Designing a minibinder against a bacterial YdhG-like protein

The target is a bacterial YdhG-like domain-containing protein.

Target sequence: MHSKPKTVDDYISNFEPEVQTKLKAIREIVLEEAPKASECISYEMPTYKLRGNLVHFGAFKKHIGLYPTPGGISEFAQELAMYTGAKGSVQFPLDEDLPLDLIRRIVRFRVAQANDDTGG

Starting binder sequence: MEELLNSFEDTLNRIEEGEGSLEPNEDIIFIILDVIKEKLEDRFPNAEEAVELIEKVMERQEKYPNVDIEELRRLLSKLREMVEELESQ

Predicted complex (target, then binder):
């Protein structure tokens, strides 16, 4: 087992190539949709903040977890119904292709929420 | 593992204190617990009891609009004991 990652690059590098490709795809979406967000590792997981928590994601044994806050889950509840999830999380199985368009729309929604909170 | 358990405790303390505009970020608890669960499954072949406990508590907490801090503190205490035992083997 390797030392705790200090950067998202380090985090991603710890996984098998197929998993790295998926993590990089999600990371690229977040960076494109939220260029002003800070990127760090919190709770041993890639973390993005835009004034407050924007989104977390990470790889687990059989899935990638996306944590876009409860608002990000509830807004897309119908499209996420086919996935295992909870109030603030959704699981995308590693043996399936990632729904990248859906993930992008979720992140975009969260960015809009974060900007509205700061617009006040 | 100890750092994650400390983060769990720190987050519970912040939620319970609730002051200073730092609205409790209760969904952070669930992120931390998911990571702890994965780490337990990854590192210890005999961690099933701890993983099941986490899953049961998370499932209960998801049903309510606000987390039950007392139940979560009990979970933290039990996890510290279980992790210490697992690491000693």
């Amino acid at each position: 087992m390797h030392s705790k990652p200090k950067t998202v690059d380090d985090y991603i590098s710890n996984f098998e190539p197929e998993v790295q490709t998926k993590l990089k795809a999600i990371r690229e979406i977040v960076l494109e949709e939220a260029p002003k967000a800070s990127e760090c590792i919190s709770y041993e997981m890639p973390t993005y903040k835009l004034r407050g928590n924007l989104v977390h994601f990470g790889a687990f044994k059989k899935h990638i977890g996306l944590y876009p806050t409860p608002g990000g889950i509830s807004e897309f509840a119908q499209e996420l119904a086919m996935y295992t999830g909870a109030k603030g999380s959704v699981q995308f199985p590693l043996d399936e292709d990632l729904p990248l368009d859906l993930i992008r729309r979720i992140v975009r929604f969260r960015v809009a929420q974060a900007n509205d909170d700061t617009g006040g | 593992m100890e750092e994650l358990l400390n983060s769990f405790e720190d987050t519970l303390n912040r939620i319970e204190e609730g002051e200073g505009s730092l609205e409790p970020n209760e969904d952070i608890i669930f992120i931390i617990l998911d990571v702890i669960k994965e780490k337990l499954e990854d590192r210890f072949p005999n961690a099933e009891e701890a993983v099941e406990l986490i899953e049961k508590v998370m499932e209960r907490q998801e049903k309510y609009p606000n987390v039950d801090i007392e139940e979560l503190r009990r979970l933290l205490s039990k996890l510290r004991e279980m992790v210490e035992e697992l690491e000693s083997q």

All structures here are computer models, and every effect on binding is predicted from them, not measured.

Problem: The binder's I32, in helix 2, rests against the target's Y43. Does I32L improve predicted binding over the starting design, which serves as the initial baseline?

Solution: No, it is predicted to bind worse. Leucine still meets Y43, but the binder's S7 loses that ring, and its E3 sits near the target's like-charged E44. Differently branched leucine may fit less well around Y43.

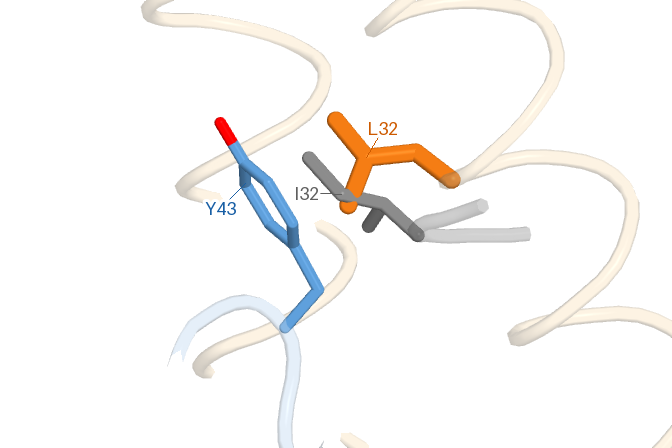
I32L beside the target's Y43, with the old side chain in gray, the new one in orange and the target in blue. Throughout, dashed lines are the polar contacts of just the one model drawn; the description keeps to bonds found in a majority of the models.

Problem: The binder's K39, in helix 2, forms a salt bridge with the target's E44. Which should bind more tightly, the K39Y candidate or the baseline?

Solution: The prediction favors the baseline. Tyrosine finds no lasting partner, and the binder's E3 again lies near E44. Losing the positive charge beside this acidic residue is the likely cost.

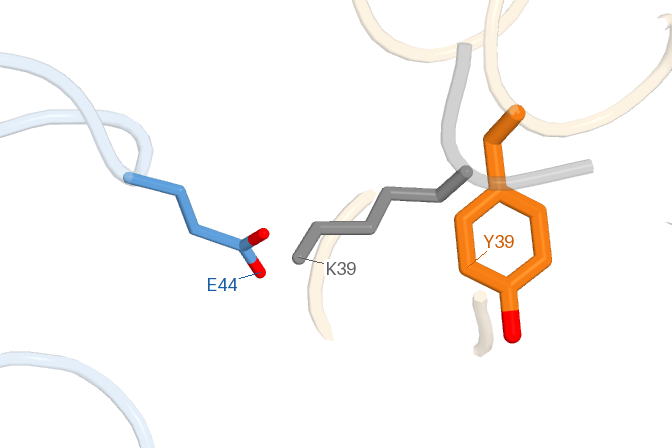
K39Y and the target's E44.

Problem: Besides the K39 salt bridge, the binder's E62 in helix 3 touches the target's A86 and hydrogen-bonds to the backbone of its K87. The backbone of binder loop residue Y64 also bonds to K87. Does K39Y+E62Q+Y64L make a better binder?

Solution: No, it is modelled as a worse one. Y39 reaches the target's M1 and hydrogen-bonds to E44, but Q62 only grazes A86 and L64 has no stable contact. The lost salt bridge and K87 bonds may both contribute.

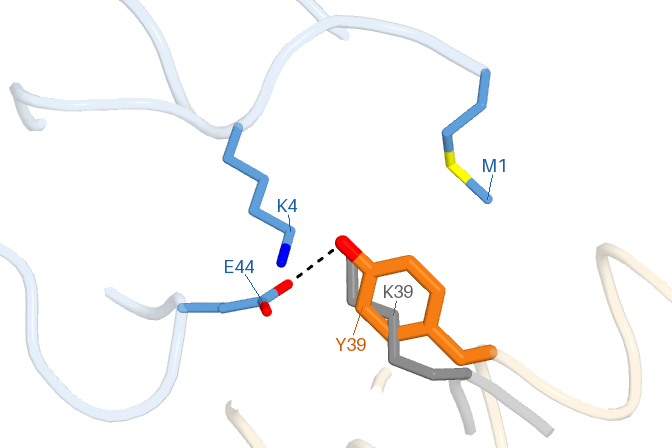
K39Y with the target's M1, K4 and E44.

Problem: In binder helix 2, D27 lies against the target's P70, while I28 and I32 lean on its Y43. Does D27N+I28V+I32V raise predicted binding?

Solution: No, predicted binding falls. Each new residue keeps its partner, but the binder's S7 loses Y43. The smaller valines may cover the ring less fully, though no single replacement can be blamed.

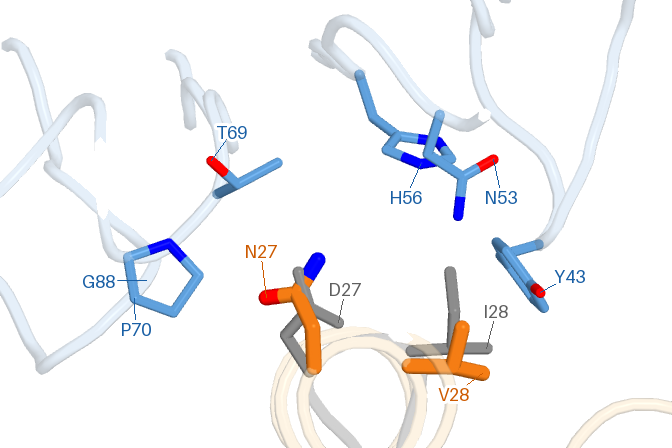
D27N and I28V among target residues including Y43, H56 and P70.

Problem: The binder's D27 has only the target's P70 as a partner. Between D27Y and the baseline, which is expected to hold the target more tightly?

Solution: The D27Y candidate is predicted to, and it becomes the baseline. Tyrosine keeps P70 and extends to the target's H56 and T69. Its broad ring probably covers surface that a short, charged aspartate cannot, and aromatic rings generally sit well against proline and histidine.

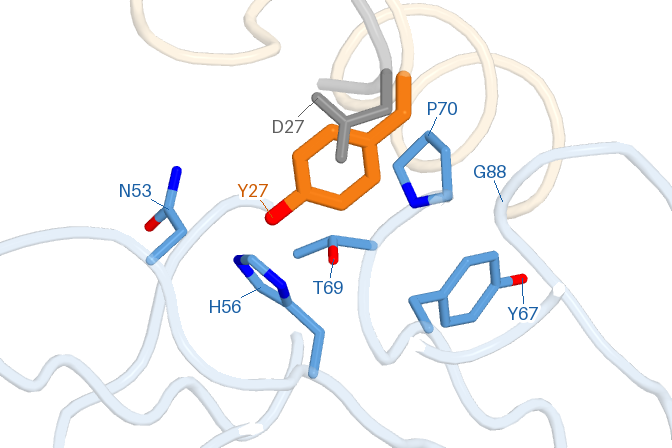
D27Y among target residues including H56, T69 and P70.

Problem: In binder helix 2, E23 brushes the target's G52, Y27 covers its H56, T69 and P70, and K39 pairs with its E44. Is E23Y+Y27N+K39T an improvement?

Solution: No, it is predicted to bind far worse. Y23 has no settled contact, while N27 and T39 only skim the target's P70 and F60, respectively. The binder shifts: its V35 gains the target's M45 and Y67, but its I31 loses M45 and its D34 loses F60 and the bond to Y67. Removing both the ring and the salt bridge plausibly unseats the helix.

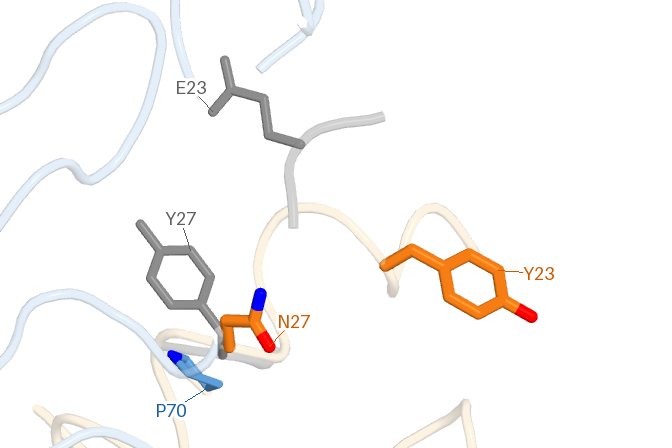
Y27N and E23Y near the target's P70, with the old binder laid onto the new pose.

Problem: The binder's Y27 spans the target's H56, T69 and P70. Does Y27N alone strengthen binding?

Solution: No, computed binding is weaker. Asparagine makes only glancing contact with the target's T69, P70 and G88, which supports the value of a large ring here. The loss is smaller than with E23Y+Y27N+K39T, suggesting that one or both of the other replacements added harm.

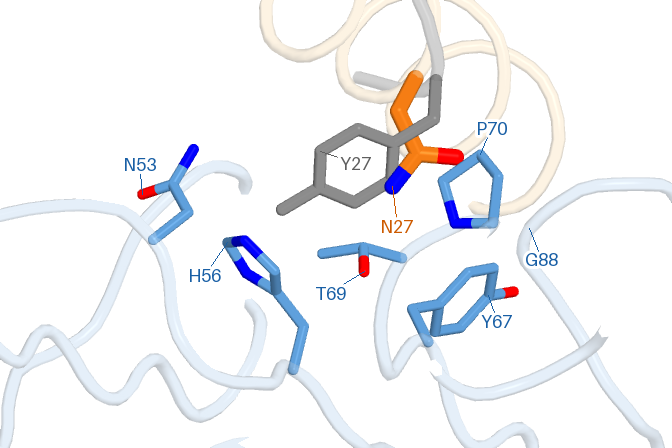
Y27N among target residues including H56, T69, P70 and G88.

Problem: The binder's I69, in helix 4, has no consistent contact with the target. Which binds more tightly, I69V or the baseline?

Solution: Neither, as their predicted binding is about equal, so I69 stays. Valine does not engage the target either, and trimming a side chain away from the interface probably matters little.

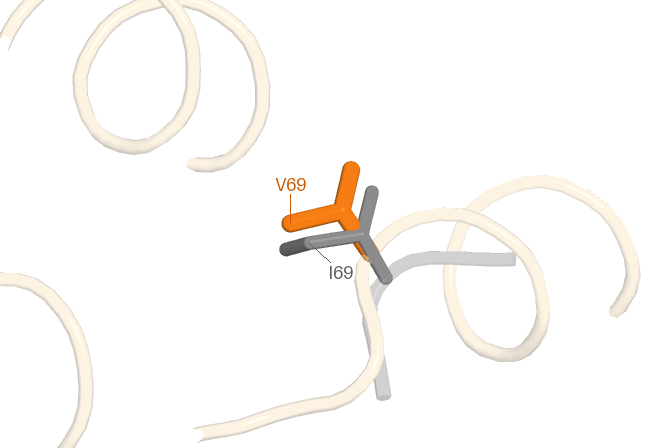
I69V, with no target residue near enough to draw.

Problem: The binder's D34, in helix 2, sits against the target's F60 and hydrogen-bonds to its Y67. Does D34E make a better binder?

Solution: No, a worse one by prediction. Glutamate keeps F60 but bonds to the target's H63 in place of Y67. Since the charge is unchanged, the extra length probably carries the carboxylate past its better partner.

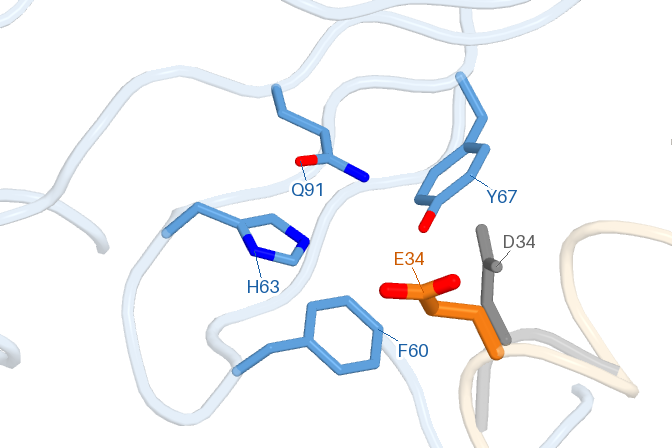
D34E with the target's F60, H63, Y67 and Q91.

Problem: The binder's K39 lies along the target's E44 and pairs with its charge. Does K39N help binding?

Solution: No, modelled binding drops. Asparagine hydrogen-bonds to E44 but gives up the salt bridge and the packing. As with tyrosine, a neutral side chain seems a poor substitute for lysine.

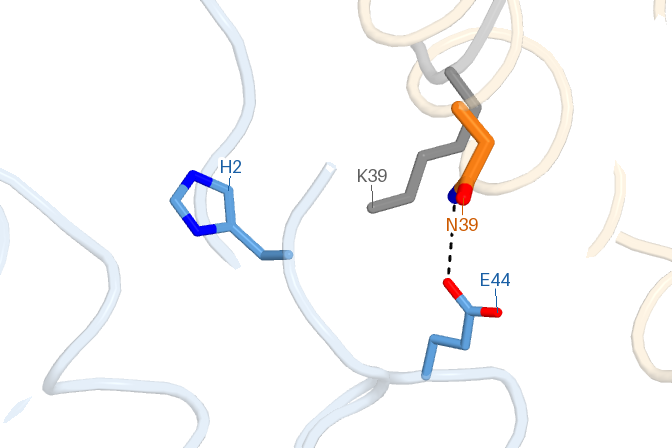
K39N with the target's H2 and E44.

Problem: Binder loop residue P65 makes slight contact with the target's K87. Which is the tighter binder, P65W or the baseline?

Solution: The baseline is predicted to be. Tryptophan settles against the target's P70 and K87, and the binder moves. Its Y27 and F30 gain contacts with the target's Y67, but its I31 loses the target's M45 and Y67, and its S7 loses Y43. The added bulk appears to gain contact at the edge at the expense of the center.

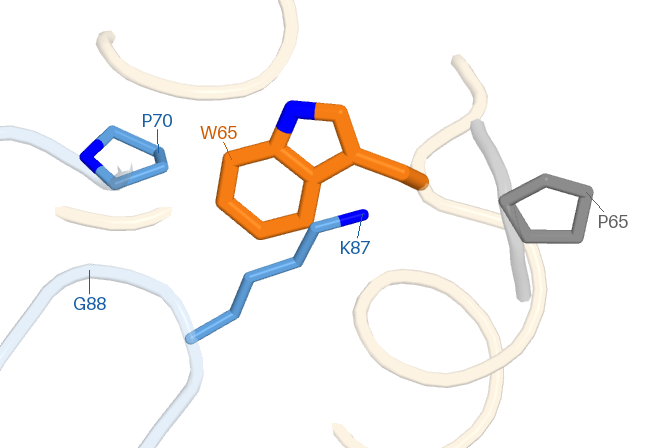
P65W with the target's P70, K87 and G88.

Problem: The binder's I28 rests on the target's Y43. Does I28F improve the design?

Solution: No, it is expected to bind less well. Phenylalanine keeps Y43 and adds the target's N53, while the binder's Y27 gains a hydrogen bond to the target backbone at Y67. These contacts do not explain the decline.

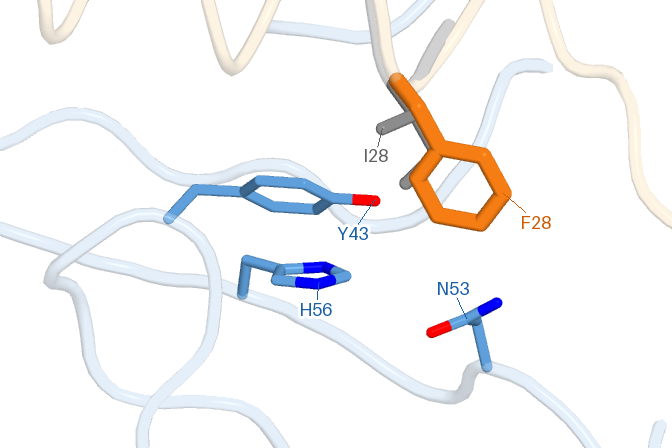
I28F with the target's Y43, N53 and H56.

Problem: The binder's L4, in helix 1, lies across the target's Y43 and E44. Does L4A increase binding?

Solution: No, predicted binding goes down. Alanine only brushes E44, the binder's S7 loses Y43, and its E3 comes near E44's like charge. Leucine's bulk probably helps seat helix 1 on this target loop.

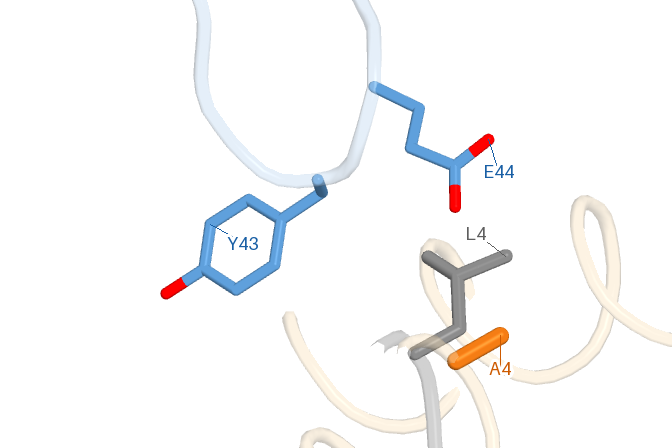
L4A with the target's Y43 and E44.

Problem: The binder's I31, in helix 2, nestles among the target's Y43, M45, H56 and Y67. Its E62 touches the target's A86 and, like its Y64, hydrogen-bonds with K87. Which binds more tightly, I31V+E62F+Y64F or the baseline?

Solution: The baseline, according to the prediction. V31 retains only Y67, F62 touches K87 without hydrogen bonding, and F64 has no lasting contact. The binder's D34 also loses the target's F60, and its E38 loses a bond to the target's K61 backbone. A looser center and lost polar bonds probably outweigh gains at the binder's Y27 and V35, but the replacements cannot be judged separately.

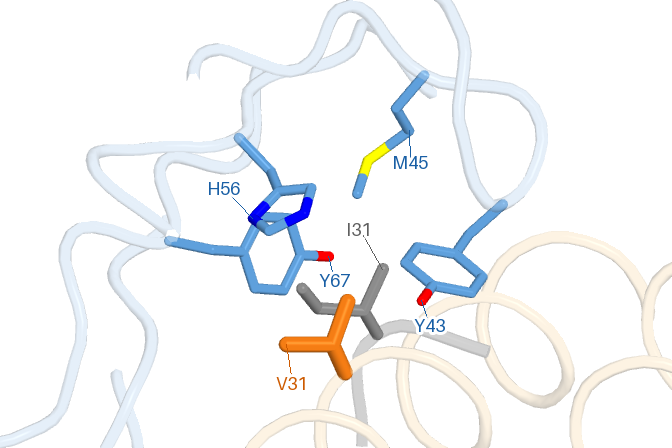
I31V with the target's Y43, M45, H56 and Y67.

Problem: The binder's S7, in helix 1, touches the target's Y43. In helix 2, V35 skims the target's Y43, E44, M45 and F60, and K39 pairs with E44. Does S7Y+V35W+K39H make a better binder?

Solution: No, it is predicted to be far worse. The candidate cannot be placed reliably on the target, so its contacts are unknown. Large rings may crowd the region around Y43, and mostly neutral histidine is unlikely to preserve the salt bridge.

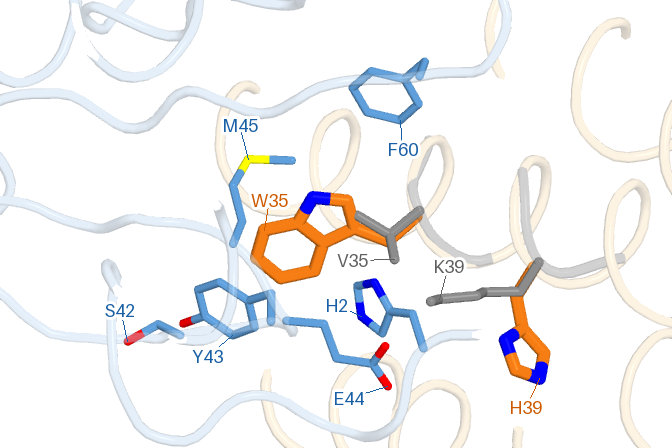
V35W and K39H laid onto the earlier design's pose, near target residues including Y43, E44, M45 and F60.

Problem: The binder's P24 and D42, in helix 2, have no regular target partners, while its Y64 bonds through the backbone to the target's K87. Does P24E+D42V+Y64K improve binding?

Solution: Yes, predicted binding goes up, and this candidate becomes the baseline. E24 lightly meets the target's G52 and N53, V42 finds no partner, and K64 keeps the backbone bond. The binder's E23 now rests on the target's P70, and its Y27 bonds to the target's Y67 backbone. The start of helix 2 may be better seated, but that Y27 bond also appears in weaker candidates, and no single replacement can take the credit.

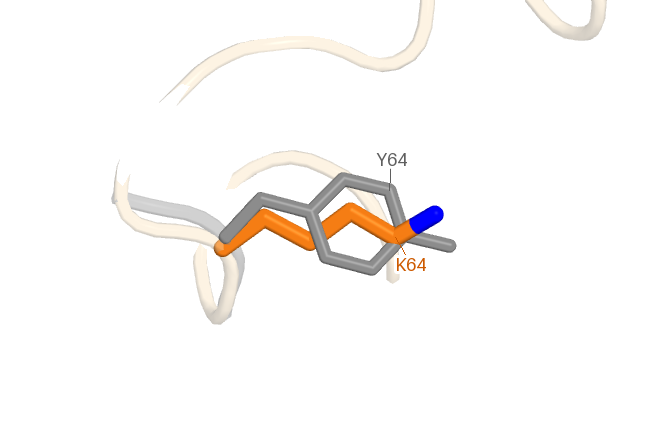
Y64K, with no target residue near enough to draw.

Problem: In this baseline, the binder's I28 still lies against the target's Y43. Which binds more tightly, I28L or the baseline?

Solution: Neither, since they look equivalent in the prediction, and I28 is kept. Leucine maintains the Y43 contact, although the binder's E38 loses its bond to the target's K61 backbone. This position seems to tolerate an aliphatic side chain of the same size better than phenylalanine.

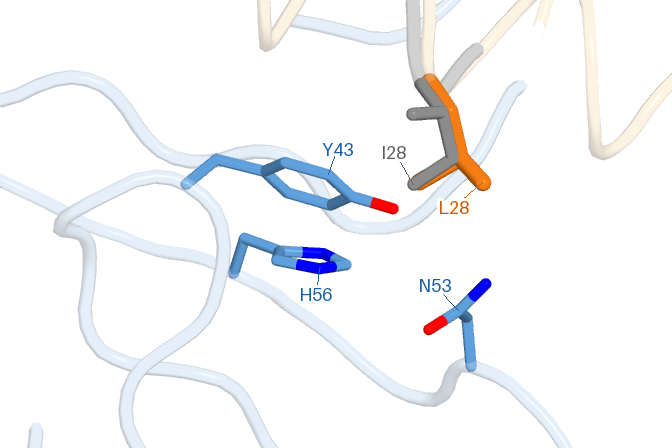
I28L with the target's Y43, N53 and H56.

The best design overall carries P24E+D27Y+D42V+Y64K. It is predicted to bind far better than the start, and its interface is modelled with confidence.

Final binder sequence: MEELLNSFEDTLNRIEEGEGSLEENEYIIFIILDVIKEKLEVRFPNAEEAVELIEKVMERQEKKPNVDIEELRRLLSKLREMVEELESQ

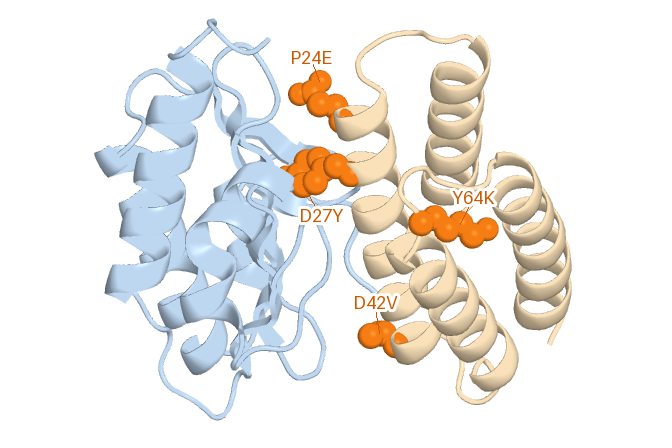
The whole final complex, with the target in pale blue, the binder in pale orange and the side chains that differ from the start as orange spheres.

The predictions favor a binder whose helix 2 carries most of the interface. Tyrosine at 27 is the only replacement shown to help on its own, and in the final model it lies against the target's N53, H56, Y67, T69 and P70, hydrogen-bonding to H56 and the Y67 backbone. The binder's I31 fills the center and joins its L4, S7, I28 and I32 around the target's Y43. Medium aliphatic side chains suit this patch: leucine at 4, isoleucine or leucine at 28, and isoleucine at 32.

Around that center, the models favor a short aspartate at binder position 34 for the target's Y67 and a positive lysine at 39 for its E44. The binder's E3 pairs with the target's K4, its E38 bonds to the target's K61 backbone, and its E62 and the backbone at 64 hold the target's K87. The predictions argue against neutral residues at 39, shrinking 4 or 27, lengthening 34, and large rings at 28 or 65. Rings at 7 and 35 are also suspect, though they appear only in combination.